# Substitutions in a minibinder against a DUF3293 protein

The target is a DUF3293 domain-containing protein from an Acidimicrobiaceae bacterium.

Target sequence: MREITEELWEEYLTARLDVLLPQGDRVELRDCGTEYFGARSAVVLTAWNPMGEEVDLEENERKNAELAMDLAALSVDFLPCIGSSADTSYREAGFIAFDLDEELAIGLLRKYRQLGYYFALGRTIECRLSDSDEKREVKEISTR

Starting binder, 93 residues: MSEEERKVVASLKQGNVEVKVIELGENEVRLRIRFKSKKSGKWKTKVIDVEIPAEGLKAVPVYDEEEGAQTALVLVNLKKKEVKAFYDPLEEQ

Structure prediction before any mutation:
């Protein structure tokens, strides 16, 4: 069992979540919430770097293709979503899946050995852990 | 008009990627994929023949040799005669 440090939480809570639209544009989930997508609930997840351990790009791409097939088999609507660190030095490819049942989402996270995921509804985004009931709210982008 | 065009079972034209899915046999399709190279900005074409598993779903990575990386992921659903494509954004700075 791996405990999540405050430093790792900070990375999760400050990450950018760029949703890729079919026409090539992007929307940032912290900026628009799920209102842009008809106010559906959404889960952001990835198959990259299980347990936070780097694997080569080809394996990450292969695992994400498997995750895409799993989402398609569940008949949920989904789009590509890129998680990146606040300074954009680190990026992970993943997906935003709409109306995905939490139990199914956790099952996918365990299959791909992922530490956590994001849940969004309306303007609220939470980072939730896969192996505990810990969760913390991601703050909206400041309007200073 | 062409024989190949008559066998198109799904197609997609979406931003920087276009796909035609052409039936070749019971469990085999040809993917004609056009995509915009991220490095050069020019459109390229790939033709890939693939077998589709019995459940009818296949995910096909599309590599751009110019970039040395995956540029798109094409998802074929043969049972529903649908195709999706996800243009790869990982090269963005």
């Amino acid at each position: 069992m791996r405990e999540i440090t405050e430093e790792l939480w900070e990375e999760y809570l400050t990450a950018r979540l760029d949703v890729l639209l079919p026409q090539g544009d992007r929307v940032e989930l912290r900026d628009c919430g799920t209102e842009y997508f008809g106010a559906r609930s959404a889960v952001v997840l990835t198959a990259w770097n299980p347990m936070g351990e780097e694997v080569d790009l080809e394996e990450n791409e292969r695992k994400n293709a498997e995750l895409a097939m799993d989402l398609a088999a569940l008949s949920v609507d989904f789009l590509p979503c890129i998680g990146s660190s606040a300074d954009t030095s680190y990026r992970e490819a993943g997906f935003i899946a709409f109306d995905l049942d939490e139990e199914l989402a956790i099952g996918l996270l365990r299959k791909y050995r992922q530490l956590g995921y994001y849940f969004a509804l309306g303007r609220t985004i939470e980072c939730r852990l896969s192996d505990s009931d810990e969760k913390r709210e991601v703050k909206e982008i400041s309007t200073r | 008009m062409s024989e190949e065009e008559r066998k198109v079972v799904a197609s997609l034209k979406q931003g920087n990627v276009e796909v035609k899915v052409i039936e070749l046999g019971e469990n085999e399709v040809r993917l004609r994929i056009r995509f915009k190279s991220k490095k050069s900005g020019k459109w390229k074409t790939k033709v890939i023949d693939v077998e589709i598993p019995a459940e009818g779903l296949k995910a096909v990575p599309v590599y751009d040799e110019e970039e040395g990386a995956q540029t798109a992921l094409v998802l074929v659903n043969l049972k529903k005669k649908e195709v999706k494509a996800f243009y790869d954004p990982l090269e963005e700075q």

The target site includes a helical stretch running from charged E58, E61 and R62 to nonpolar A65, A68, M69, A72 and A73. Strands contribute G24, F78, P80, I82 and R91, and loops add P22, Q23 and W48.

All structures and outcomes here come from computation, and no affinity has been measured. Each step changes the baseline, the best binder so far.

## Step 1: P61R+F86Y+L90F

The starting binder has no reliable pose, so its contacts are unknown. What follows from changing strand residues P61 and F86 and loop residue L90?

Result: Predicted affinity increases, and this becomes the baseline. R61 forms salt bridges with target E58 and E61, despite nearby R62. Y86 rests against target F78 and P80, and F90 against W48, I82, R91 and E92. Charge pairing and aromatic packing plausibly help, but their contributions cannot be separated.

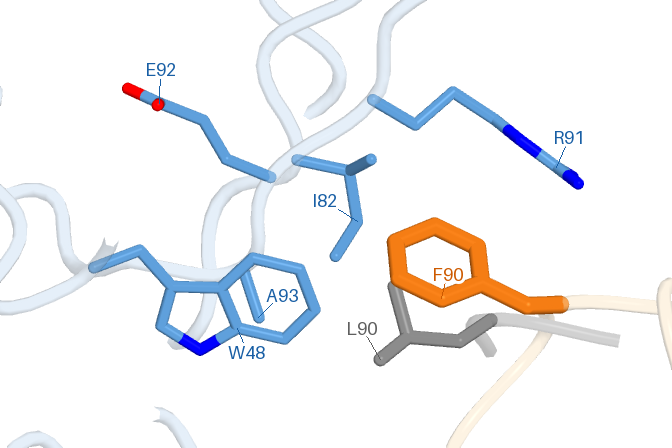
L90F, with the old side chain gray, the new one orange, and target W48, I82, R91, E92 and A93 blue. Only one of the repeated predictions is pictured each time, with dashes for its possible hydrogen bonds; a bond that most other predictions lack is treated as absent in the text.

## Step 2: L57V

Binder strand residue L57 touches target M69, A72 and A73. How does the shorter valine fare?

Result: The variant is predicted to bind more weakly, so leucine stays. Valine reaches only target A72, suggesting that side-chain length matters here.

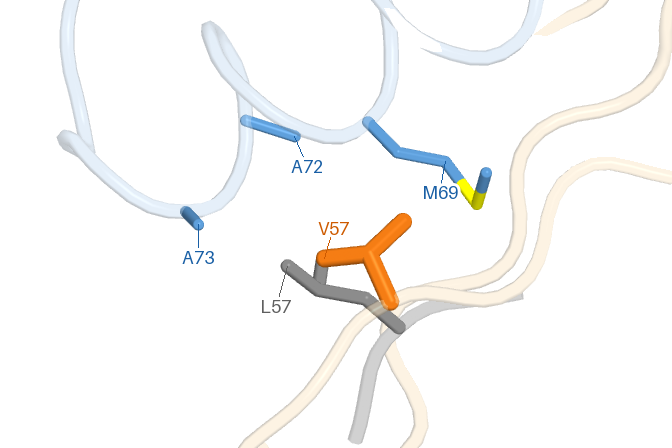
L57V beside target M69, A72 and A73.

## Step 3: R61K+P89W+E92Q

Binder R61 pairs with target E58 and E61, loop residue P89 touches target I82, and binder E92 has no stable partner. What if all three change?

Result: The variant falls far behind in the prediction and is dropped, with no dependable pose. Lysine may not reproduce arginine's pairing, or tryptophan may crowd the loop.

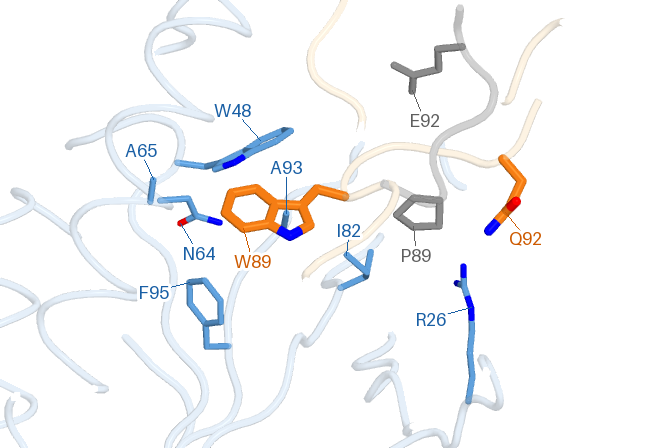
P89W+E92Q overlaid on the earlier pose, near target W48, I82 and F95.

## Step 4: K58E+L73A+E92D

On the binder's strands, K58 grazes target M69 and L73 meets target A65, while loop residue E92 lacks a lasting contact. What do these substitutions do?

Result: Predicted binding is much worse, and the baseline stands. No clear pose emerges. Lost leucine packing against the helix is one possible cause.

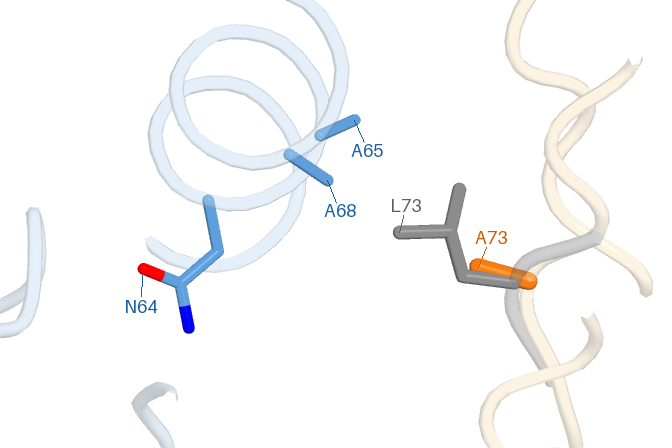
L73A near target N64, A65 and A68.

## Step 5: D88I

Binder loop residue D88 lies near target E61, another negative charge. What does isoleucine do there?

Result: It is predicted to stabilize the complex and is kept. I88 sits against target P80, and the pose shifts: L75 leaves target F78, while P89 and F90 leave target I82. Trading repulsion for nonpolar packing probably outweighs those losses.

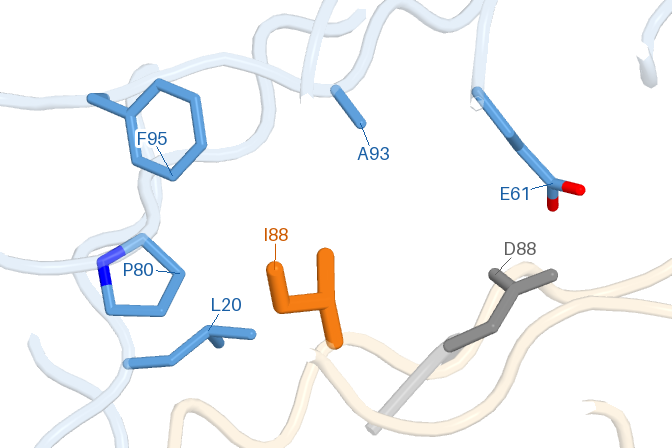
D88I among target L20, E61, P80, A93 and F95.

## Step 6: Q93E

The binder's last residue, Q93, brushes target S89, Y90 and R91. Does a negative charge matter here?

Result: Predicted affinity is about unchanged, so Q93 stays. The glutamate finds no regular partner. L75 regains target F78 and F90 regains target I82 and R91, without evident benefit.

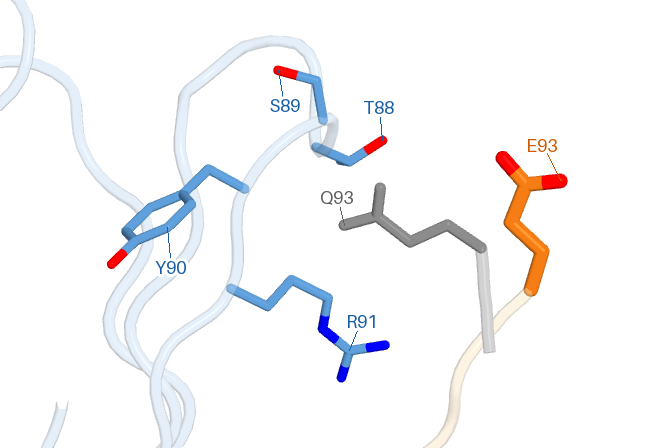
Q93E near target T88, S89, Y90 and R91.

## Step 7: K42E+E67T

Neither K42, on a binder strand, nor E67, in a loop, consistently touches the target. What comes of replacing them?

Result: The pair comes out ahead in the prediction and is carried forward. Neither new residue makes a lasting contact. Elsewhere, binder N16 gains hydrogen bonds to the backbone of target P22 and Q23, while L57 loses target A73 and Q70 loses target E61. Any benefit appears indirect.

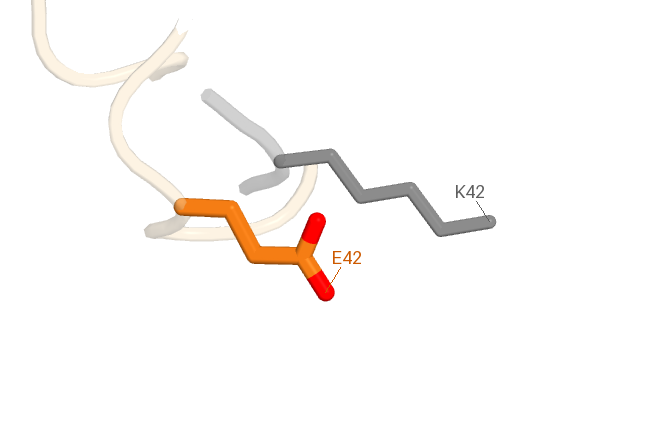
K42E, with no target residue close enough to draw.

## Step 8: G15D+Q70Y+Y87D

In the binder's loops, G15 skims target P22 and Q23, and Q70 skims target E61. Strand residue Y87 lies against target G24. How does replacing them affect binding?

Result: Predicted affinity decreases sharply, no reliable pose remains, and the substitutions are discarded. Losing glycine's flexibility or the ring at 87 could disturb this edge of the interface.

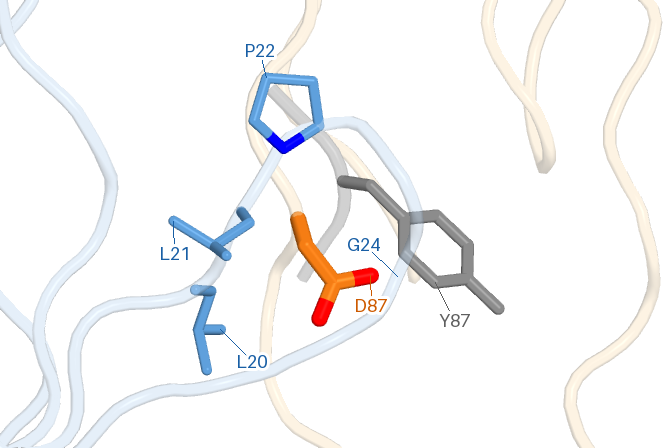
Y87D beside target L20, L21, P22 and G24.

## Step 9: R61A+V62A

Binder R61 pairs with target E58 and lies along E61, R62 and A65. Its strand neighbour V62 has no stable target contact. What happens with two alanines?

Result: This variant is predicted to bind far worse and is set aside, its pose uncertain. Losing arginine's charge and reach is a likely cause, though valine may also support the fold.

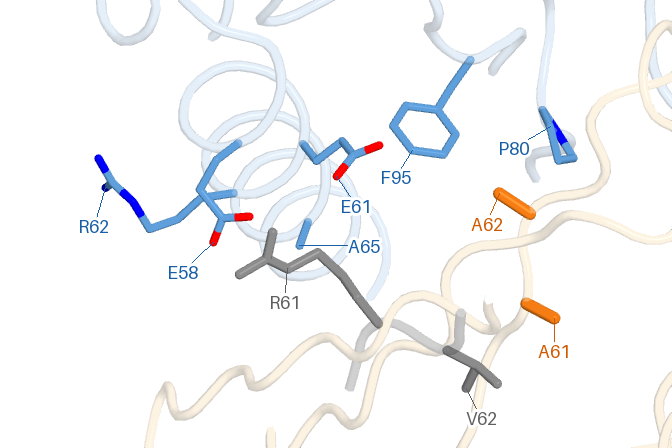
R61A+V62A overlaid on the earlier pose, near target E58, E61, R62 and A65.

## Step 10: N16R+F35Y+K58E

Binder loop residue N16 hydrogen-bonds to target P22 and Q23. On the strands, F35 has no regular target partner and K58 grazes target M69. How does this combination fare?

Result: It is predicted to bind more tightly and becomes the baseline. R16 keeps the backbone bond to target P22 and lies against Q23 and G24. R61 gains a hydrogen bond to the backbone of target E58. Contacts at binder positions 35 and 58 are unchanged, and no single substitution can be credited.

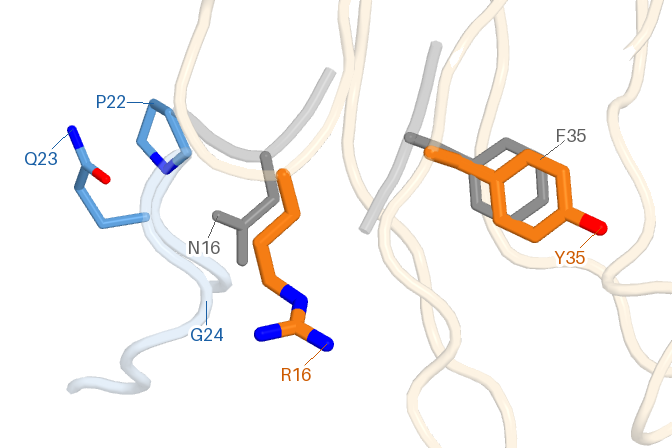
N16R+F35Y with target P22, Q23 and G24.

## Step 11: R32E

Binder strand residue R32 makes no persistent target contact. What does reversing its charge do?

Result: The reversal is predicted to destabilize the complex greatly, leaving no trustworthy pose, so R32 stays. Interface contacts do not explain this; the binder's fold or charge balance may be involved.

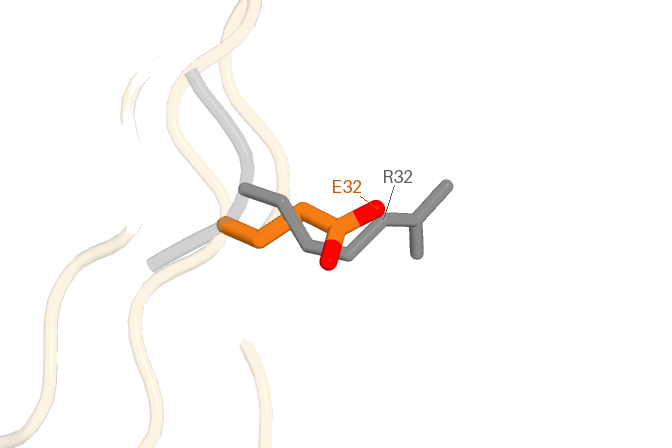
R32E overlaid on the earlier pose, with no target residue close enough to draw.

## Step 12: R61P+F90L

Binder R61 bonds to target E58, and F90 touches target W48, I82 and R91 through A93. What if both return to their starting residues?

Result: Predicted binding is much weaker, with no settled pose, and the baseline holds. Proline cannot form the salt bridge and suits strands poorly, while leucine offers less packing surface. Either could contribute.

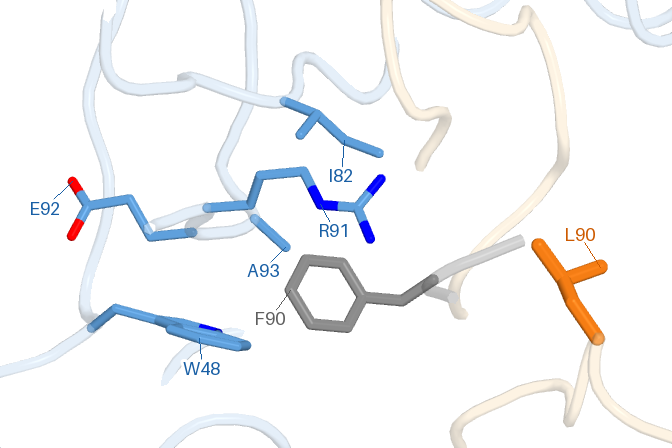
F90L overlaid on the earlier pose, near target W48, I82 and R91.

## Step 13: E58L+A59L+Y86M

Binder E58 brushes target M69, A59 sits against that methionine, and Y86 covers target F78 and P80. How do two leucines and a methionine compare?

Result: They come out far behind in the prediction and are dropped. The binder cannot be placed reliably. Leucine at 59 may crowd the helix, and methionine lacks tyrosine's flat face.

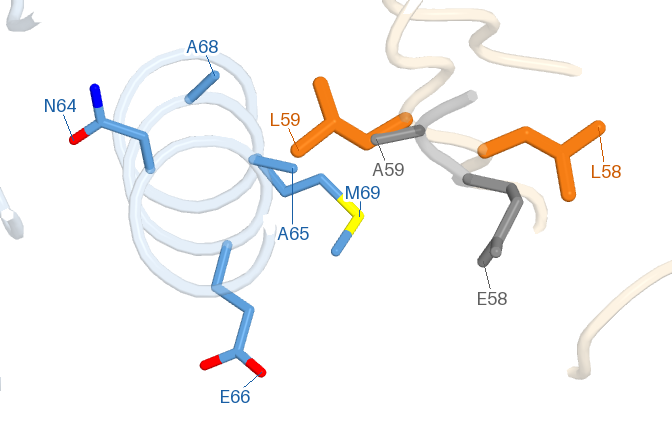
E58L+A59L overlaid on the earlier pose, near target A65, A68 and M69.

## Step 14: Q70F+Y86F+F90L

Binder Q70 touches target E61, Y86 meets target F78 and P80, and F90 occupies the patch around target W48. What follows from these substitutions?

Result: Predicted affinity decreases greatly, so none is kept. The new residues retain most of those contacts, but binder R16 loses its hold on target P22, Q23 and G24. That loss may matter, as may placing a nonpolar ring beside target E61.

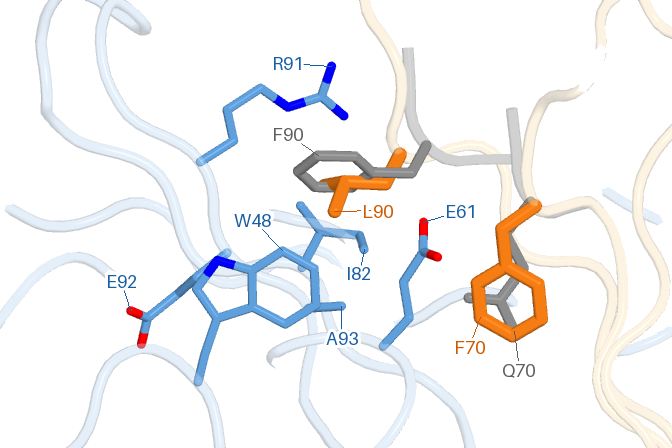
Q70F+F90L with target W48, E61, I82 and R91.

## Step 15: L57R

Binder L57 now touches only target M69. What does a long, charged arginine do here?

Result: The design is predicted to bind better and becomes the baseline. R57 lies against target M69 and A73 and hydrogen-bonds to the M69 backbone. Binder L75 also reaches that methionine. Consistent with valine's result, reach seems useful, here with a polar tip added.

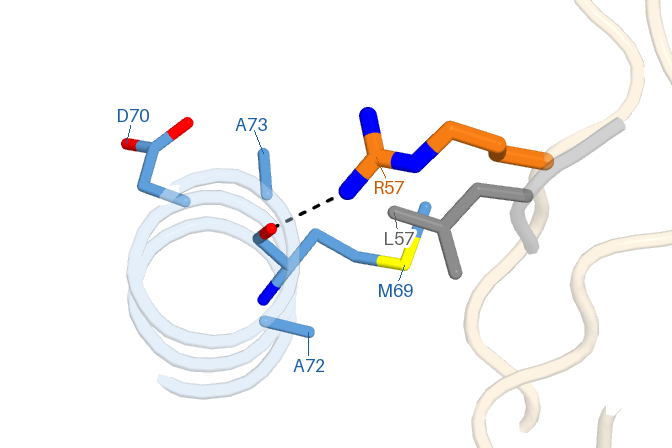
L57R beside target M69, D70, A72 and A73.

## Step 16: E92R

Binder loop residue E92 lightly touches target R26 and R91. Does the opposite charge make a difference?

Result: Predicted binding stays about level, and E92 is retained. Arginine only grazes target L57, suggesting a peripheral position.

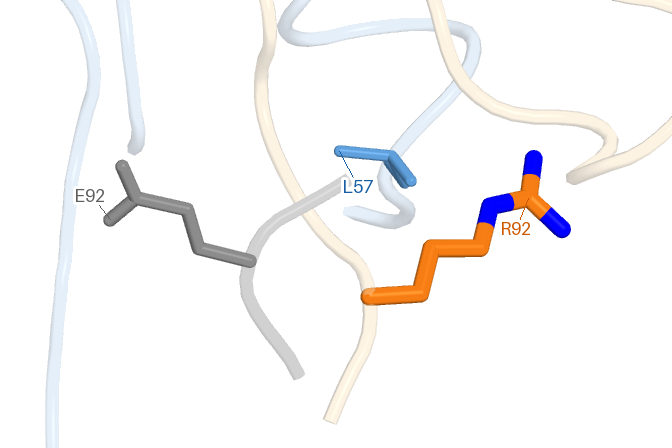
E92R near target L57, with the old binder overlaid on the new pose.

## The final design

The best design comes from step 15 and is predicted to bind far better than the start, with a confidently modelled interface. It carries N16R+F35Y+K42E+L57R+K58E+P61R+E67T+F86Y+D88I+L90F.

Final sequence: MSEEERKVVASLKQGRVEVKVIELGENEVRLRIRYKSKKSGEWKTKVIDVEIPAEGREAVRVYDEETGAQTALVLVNLKKKEVKAYYIPFEEQ

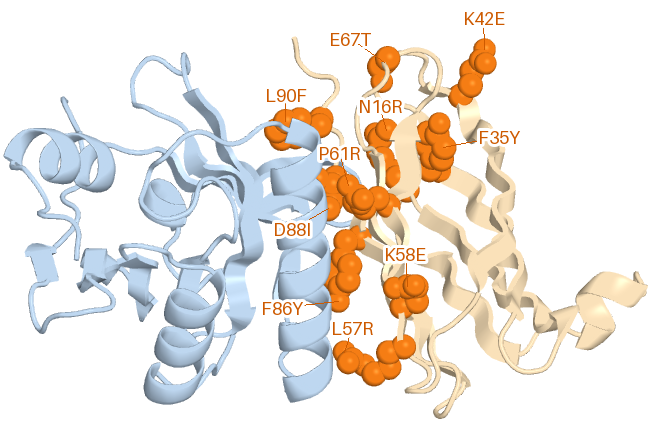
The final complex, with the target pale blue, the binder pale orange, and side chains that differ from the start as orange spheres.

## What does this target want from a binder?

Along the target helix, the predictions favor two binder arginines: R61 facing acidic E58, and R57 reaching M69 and A73. Between them, binder A59, L73 and L75 supply nonpolar packing.

Against target F78, P80, I82 and W48, they favor aromatic Y86 and F90 with nonpolar I88. Binder R16 and Y87 hold the edge at target P22 to G24. Single substitutions support the choices at 57 and 88; the others rest on combined changes and modelled contacts.

The predictions disfavor valine at binder position 57, aspartate at 88 and glutamate at 32, even though that last position lacks a stable target contact. They also disfavor the tested combinations that replace R61, enlarge A59, shorten L73 or remove the rings at 86, 87 or 90.